Side-chain substitutions in a nanobody designed against replication factor A protein 3

The target is replication factor A protein 3 from Agaricomycetes, or possibly one domain of it: MSTDHHAMRVNYRHLGQYVGKNVRVWGKLLRFEGNDTAIVEASDGGNITVQWAPGTATTMTDTFVEVIGTVKDHQTIKLMACVNMGSKVDLKLANDTVELMHDPRFYQSMFAPLP

The starting binder is a nanobody (VHH): QVQLQESGGGLVQAGGSLRLSCTTSGRTSGIIQISWFRQAPGEEREFVGAILVVFGSTDYADSVKGRFTISRDNAKNTFYLQMNSLKTEDTAVYYCAALALRSVPRKEINFYWGQGTQVTVSS

The predicted pose of the binder on its target:
């Protein structure tokens, strides 16, 4: 497994291309379902199912979260860690950033020296 | 339409610390990354580090890792470069730069530079 700073930031529409890989997703925590599942609305509006080991307490407490986890399928992440992001997040800017990271014209410039 | 102003440069002895500031103004809503670069006399401009604005994650050149830290003032459009354990090799003009996304008429990246601030590290 790569280090966390190499985990790709994704939204809902890109999730399926990362099955088996670790990703980071910013989104709005919509609700919990049972003791082991949360539904998070990703930056592009798609709903992602976030799952963790049954009986394990989660630390997702804020309206907005960054979910770090392994992609199980095109809509499901197995939780590794969560970062609580408070109640004021610019999801449009987050989504624009994710889309730029997936744009072959520009993704090599993110974090790296620019031309 | 984005203006960047660096400040906080000066003379410092080796082993010392300085904090540089980069204040952004103008149409700042599209800024996705703030970077720091430096240029010593007779050398090419060198990447120092960057912060992804909305995510807050940072990355650094190997030569400064563990000594330099980028942060943001949540209340202001100001970004900081904290420079610790300074060496004479860190002497340079330091620039902040903004990578801004413009979505209309098509997605384009624009790159804006500040004027730079001099850092001089004496032995």
């Amino acid at each position: 497994m790569s280090t966390d700073h190499h985990a790709m930031r994704v939204n809902y529409r890109h999730l399926g291309q990362y099955v088996g890989k670790n990703v980071r997703v910013w989104g709005k925590l919509l609700r919990f379902e049972g003791n082991d599942t949360a539904i998070v609305e990703a930056s592009d509006g798609g709903n992602i199912t976030v799952q963790w080991a049954p009986g394990t307490a989660t630390t997702m407490t804020d309206t907005f979260v960054e979910v770090i986890g392994t992609v199980k399928d095109h809509q499901t992440i197995k939780l590794m860690a969560c970062v609580n992001m408070g109640s004021k997040v610019d999801l449009k800017l987050a989504n624009d950033t994710v889309e730029l990271m997936h744009d072959p014209r520009f993704y090599q410039s993110m974090f790296a020296p620019l031309p | 339409q984005v203006q960047l102003q660096e400040s906080g440069g000066g003379l410092v002895q080796a082993g010392g610390s300085l904090r540089l500031s980069c204040t952004t103004s103008g149409r700042t809503s599209g800024i996705i990354q703030i970077s720091w670069f430096r240029q010593a006399p007779g050398e090419e401009r060198e990447f120092v580090g960057a912060i992804l604005v909305v995510f807050g994650s940072t990355d650094y050149a190997d030569s400064v890792k563990g000594r330099f830290t980028i942060s943001r003032d949540n209340a202001k459009n100001t970004f900081y470069l904290q420079m610790n354990s300074l060496k004479t090799e860190d002497t340079a003009v330091y620039y902040c730069a903004a990578l801004a996304l413009r979505s209309v008429p098509r997605k384009e990246i624009n790159f804006y530079w500040g004027q730079g601030t001099q850092v001089t590290v004496s032995s």

The site considered on the target is largely helical, comprising Leu93, Ala94, Asp96 to Met101, Met110 and Phe111. A strand contributes Trp26, and loops supply Arg9, Asp90, Arg105, Phe106 and Leu114. Both chains are numbered sequentially, with no antibody scheme applied to the nanobody or its binding loops, CDR1 to CDR3. All structures and binding outcomes are computed predictions, and none was measured.

The starting design is the initial lead, and it cannot be placed reliably on the target. The first variant has tyrosine in place of the binder's Phe111, a CDR3 residue whose contacts are therefore unknown. Given this substitution, predicted binding drops. The variant's placement is also uncertain, leaving the cost of the added hydroxyl unexplained.

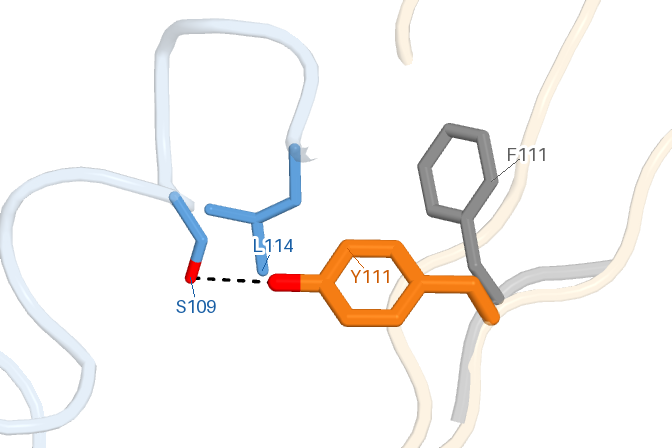
Tyrosine (orange) in place of binder Phe111 (gray), with target Ser109 and Leu114 (blue). The close-ups each come from a single predicted structure, whose polar contacts are dashed; only those that persist from model to model count as bonds in the text.

Arginine in place of Phe55 alters a CDR2 residue with no assignable partners. The binder bearing it is predicted to hold the target less well than the current lead. No dependable pose emerges to show why a positive charge serves worse than an aromatic ring.

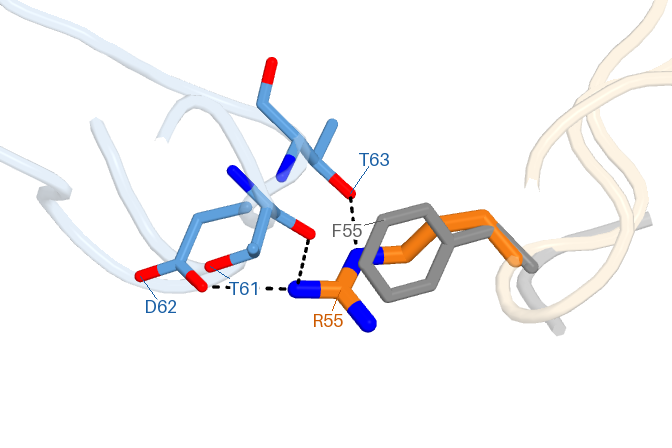
Arginine in place of Phe55, with target Thr61, Asp62 and Thr63, the earlier binder superposed on the variant's pose.

In CDR1, phenylalanine in place of Ile32 accompanies isoleucine in place of Gln33; neither original residue has established contacts. Modelling suggests that the pair loosens binding relative to the current lead. The orientation remains unresolved, and the two effects cannot be separated.

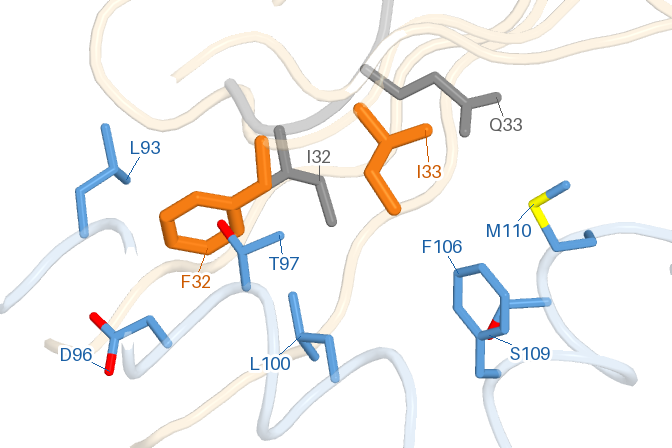
Phenylalanine and isoleucine in place of Ile32 and Gln33, with target residues including Thr97, Leu100 and Met110.

Glutamine in place of Leu99 puts a polar amide at a CDR3 position whose surroundings are undefined. In the calculations, this appears to compromise binding. The variant has no trustworthy pose from which to read a cause.

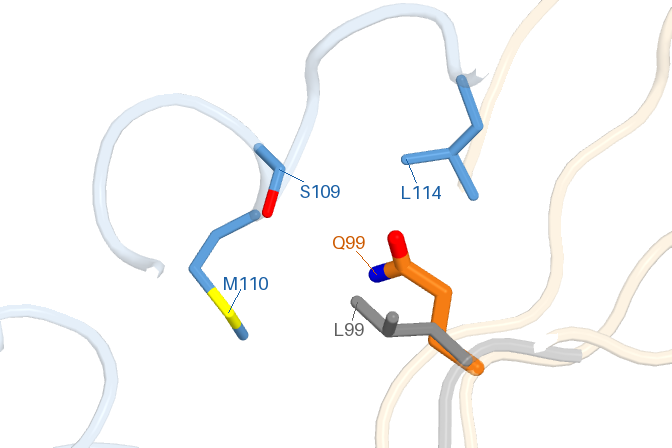
Glutamine in place of Leu99, with target Ser109, Met110 and Leu114.

Leucine in place of Ile109, another CDR3 residue without known partners, moves the side-chain branch one carbon outward. The predicted effect is a probable impairment. With placement still uncertain, a preference for branching near the backbone is only a conjecture.

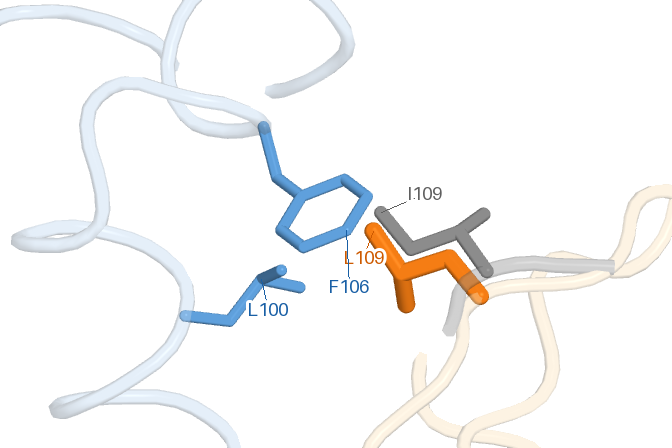
Leucine in place of Ile109, with target Leu100 and Phe106.

Isoleucine in place of Leu52, a CDR2 residue also without known partners, moves the branch one carbon inward. Modelled with the target, this variant is seemingly a far stronger binder, and it becomes the current lead. A defined pose appears, with Ile52 resting against target Met110 and Phe111. Since the two side chains are isomers, the gain probably reflects shape: a β-branched residue may fit this hydrophobic patch better or steady the loop.

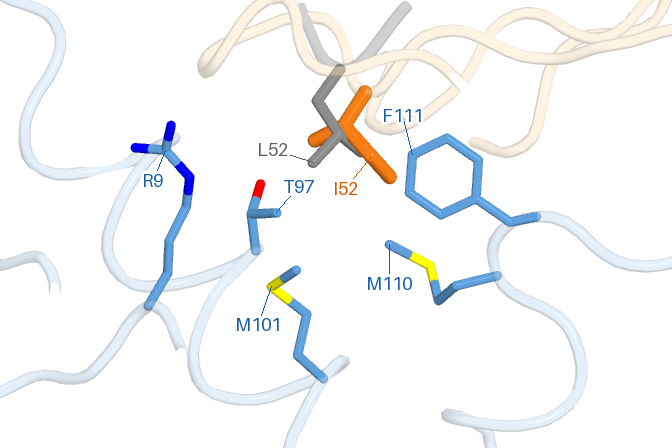
Isoleucine in place of Leu52, with target Arg9, Thr97, Met101, Met110 and Phe111.

The next variant adds leucine in place of Ile31 in CDR1 and asparagine in place of Arg106 in CDR3. Ile31 only grazes target Leu93, and Arg106 makes no persistent contact. With both substitutions, predicted binding falls sharply. Leu31 still grazes the same residue and Asn106 brushes target Arg105, so the contacts do not account for the loss.

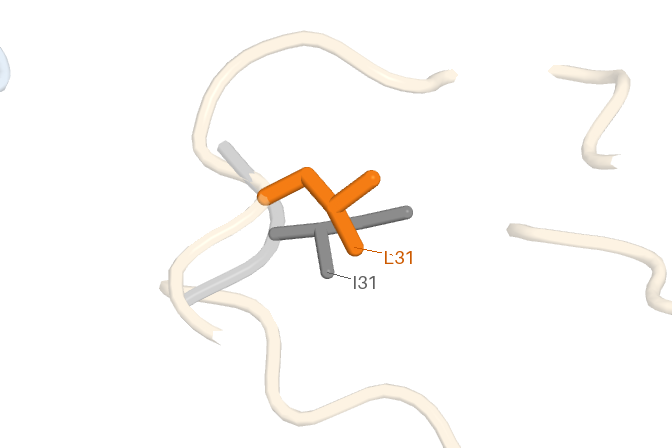
Leucine in place of Ile31, with no target residue near enough to be drawn.

Lysine in place of Gln33 is then paired with leucine in place of Lys107 in CDR3. In the current lead, Gln33 lies against target Met110, while Lys107 just reaches target Asp96. The binder bearing this pair is predicted to hold the target better, and both substitutions are carried forward. Lys33 hydrogen-bonds to the backbone of target Ser109. Leu107 lies along target Glu99 and forms a backbone hydrogen bond with target Arg105. Elsewhere, binder Asp62 gains a hydrogen bond to the backbone of target Met1 and binder Leu99 meets target Met110, although Ile52 parts from target Phe111. The added bonds and packing plausibly outweigh that loss, but neither substitution can be credited alone.

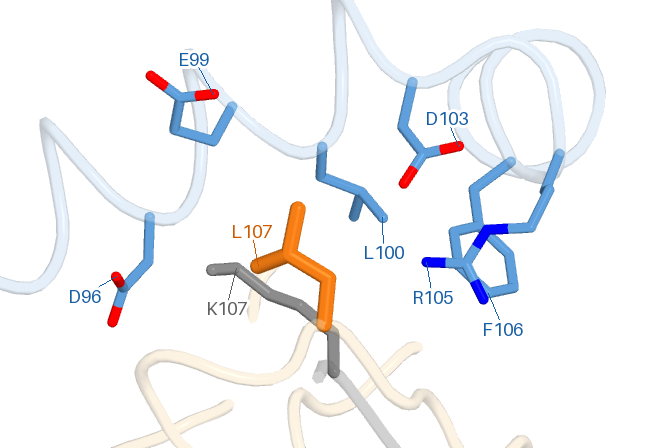
Leucine in place of Lys107, with target residues including Asp96, Glu99, Leu100 and Arg105.

Valine in place of Ile109 shortens a side chain that sits against target Leu100 and Phe106. The modelled complex suggests that this tightens binding, and the variant becomes the current lead. Val109 keeps both partners while the pose shifts. Binder Ile32 trades target Met110 for target Phe111, which Ile52 also regains, and framework Phe47 takes over from framework Phe37 against target Leu114. The Lys33 hydrogen bond moves along the target backbone from Ser109 to Met110. A smaller side chain that retains the β-branch, which leucine lacks, may let the whole interface settle more favorably.

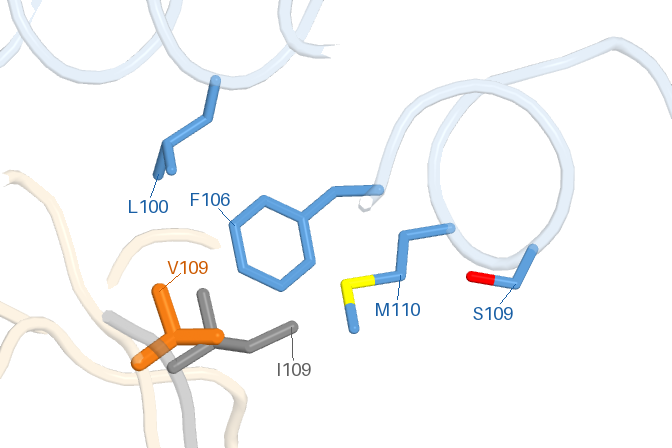
Valine in place of Ile109, with target Leu100, Phe106, Ser109 and Met110.

Tyrosine in place of binder Phe111 recurs in this background, where the phenylalanine contacts target Met110. In the calculations it appears to be roughly neutral, and it is not retained. Tyr111 has no lasting contact with the target, which suggests that the original packing contributes little in this pose.

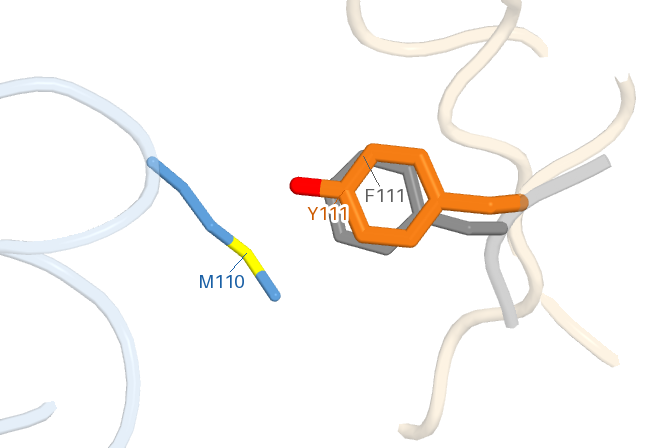
Tyrosine in place of binder Phe111, with target Met110.

Glycine in place of Phe55 removes a ring that contacts target Arg9, Trp26, Ala94, Thr97, Val98 and Met101. The prediction is a probable impairment, and a large one. Gly55 makes only glancing contact with target Met85. The pose shifts, and although binder Ser57 gains a hydrogen bond to target Arg9, binder Ile32, Phe47 and Val54 lose target Phe111, Leu114 and Thr97, respectively. The ring probably anchors CDR2 in a largely nonpolar pocket that glycine leaves empty.

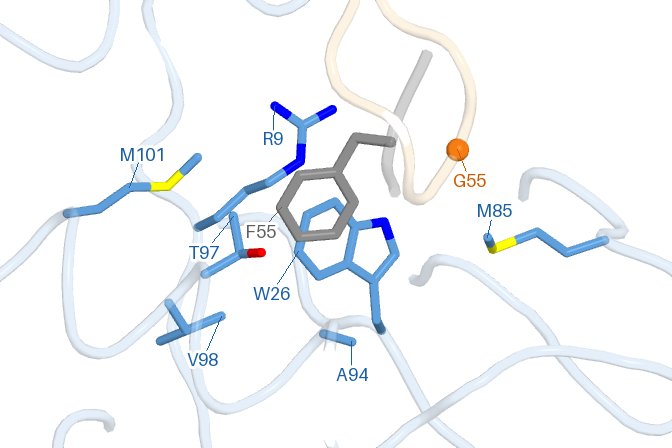
Glycine in place of Phe55, with target residues including Arg9, Trp26, Met85 and Met101.

Another variant combines phenylalanine in place of Ile31, which skims target Leu93, with tryptophan in place of Ile52, which abuts target Met101 and Phe111. Modelled in the complex, it is seemingly a far weaker binder than the current lead. Phe31 remains peripheral, while Trp52 reaches target Arg9, Trp26, Thr97 and Met101. In the shifted pose, Phe55 picks up target Met85 and Val89, and Ser57 hydrogen-bonds to target Glu66, but Ile32 loses target Leu100 and Phe111, and Phe47 loses target Leu114. The bulky indole may compete for the Phe55 pocket, though its effect is not isolated.

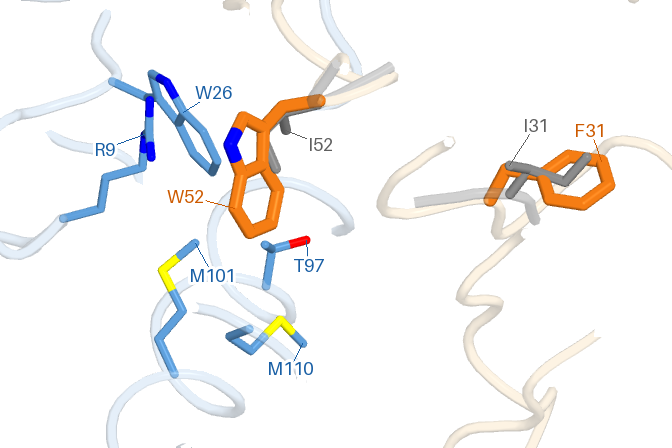
Tryptophan and phenylalanine in place of Ile52 and Ile31, with target residues including Trp26 and Met101, the earlier binder superposed on the variant's pose.

Methionine in place of Lys33 comes with histidine in place of Leu107. Lys33 bonds to the backbone of target Met110, while Leu107 contacts target Asp96, Glu99 and Leu100 and keeps its backbone hydrogen bond with target Arg105. Given these substitutions, predicted binding drops steeply. The binder can no longer be placed reliably. Methionine cannot donate lysine's hydrogen bond, and histidine may fit the helix less well than leucine; either could be responsible.

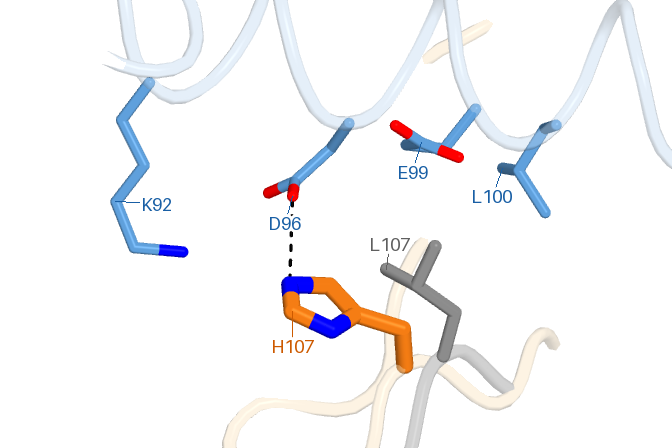
Histidine in place of Leu107, with target Lys92, Asp96, Glu99 and Leu100.

Threonine in place of Ile32 is combined with arginine in place of Leu99. Ile32 nestles against target Thr97, Leu100 and Phe111, and Leu99 against target Met110. This binder is expected to hold the target far less well than the current lead. It has no dependable pose, possibly because one or both polar replacements suit this mostly hydrophobic surface poorly.

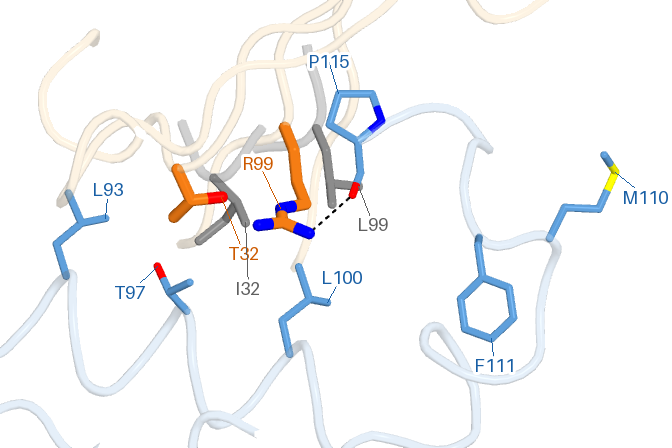
Threonine and arginine in place of Ile32 and Leu99, with target residues including Thr97, Leu100, Met110 and Phe111.

Glutamate in place of Lys33 reverses the charge of the side chain bonded to the backbone of target Met110. Modelling suggests that this greatly loosens binding relative to the current lead. The pose becomes uncertain. Lysine presumably donates its hydrogen bond to a carbonyl oxygen, which a carboxylate would tend to repel.

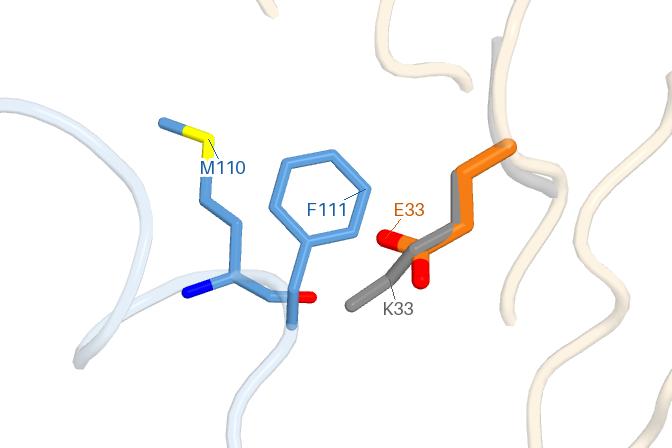
Glutamate in place of Lys33, superposed on the earlier design's pose, with target Met110 and Phe111.

Asparagine in place of Phe55 exchanges the ring lying among target Arg9, Trp26 and the neighboring helix for a small amide. In the calculations, this appears to compromise binding severely. No reliable pose remains. Together with the arginine and glycine variants, the result suggests that this position needs both bulk and nonpolar character.

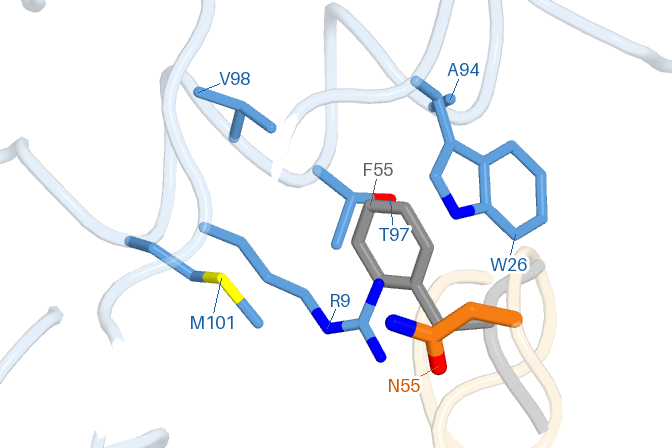
Asparagine in place of Phe55, superposed on the earlier design's pose, with target residues including Arg9, Trp26 and Met101.

The best design overall carries lysine in place of Gln33, isoleucine in place of Leu52, leucine in place of Lys107 and valine in place of Ile109. It is predicted to bind far better than the starting design, with moderate confidence in the modelled interface.

Its sequence is: QVQLQESGGGLVQAGGSLRLSCTTSGRTSGIIKISWFRQAPGEEREFVGAIIVVFGSTDYADSVKGRFTISRDNAKNTFYLQMNSLKTEDTAVYYCAALALRSVPRLEVNFYWGQGTQVTVSS

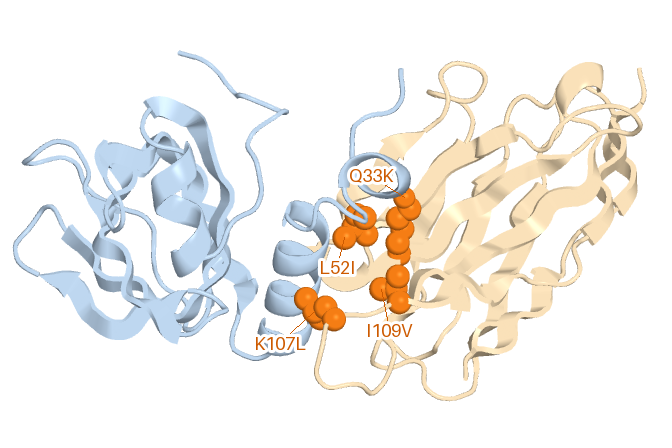
The final complex, with the target pale blue, the binder pale orange and the substituted side chains as orange spheres.

For this target, the predictions favor a mainly hydrophobic binding surface with a few well-placed polar groups. In CDR2, they favor an aromatic ring at position 55, beside target Trp26 and Met101 and flanked by Val54, and a compact β-branched residue at 52. In CDR1, they favor an aliphatic side chain at 32 and a hydrogen-bond donor such as lysine at 33. In CDR3, they favor leucines at 99 and 107 and a small β-branched residue at 109; binder Glu108 also forms a salt bridge with target Arg105, though its contribution is untested. The evidence for positions 32 and 107 comes only from paired substitutions. The predictions argue against small or polar residues at 55, a negative charge at 33 and polar residues at 99, and, more tentatively, against a polar residue at 32 or a bulky ring at 52.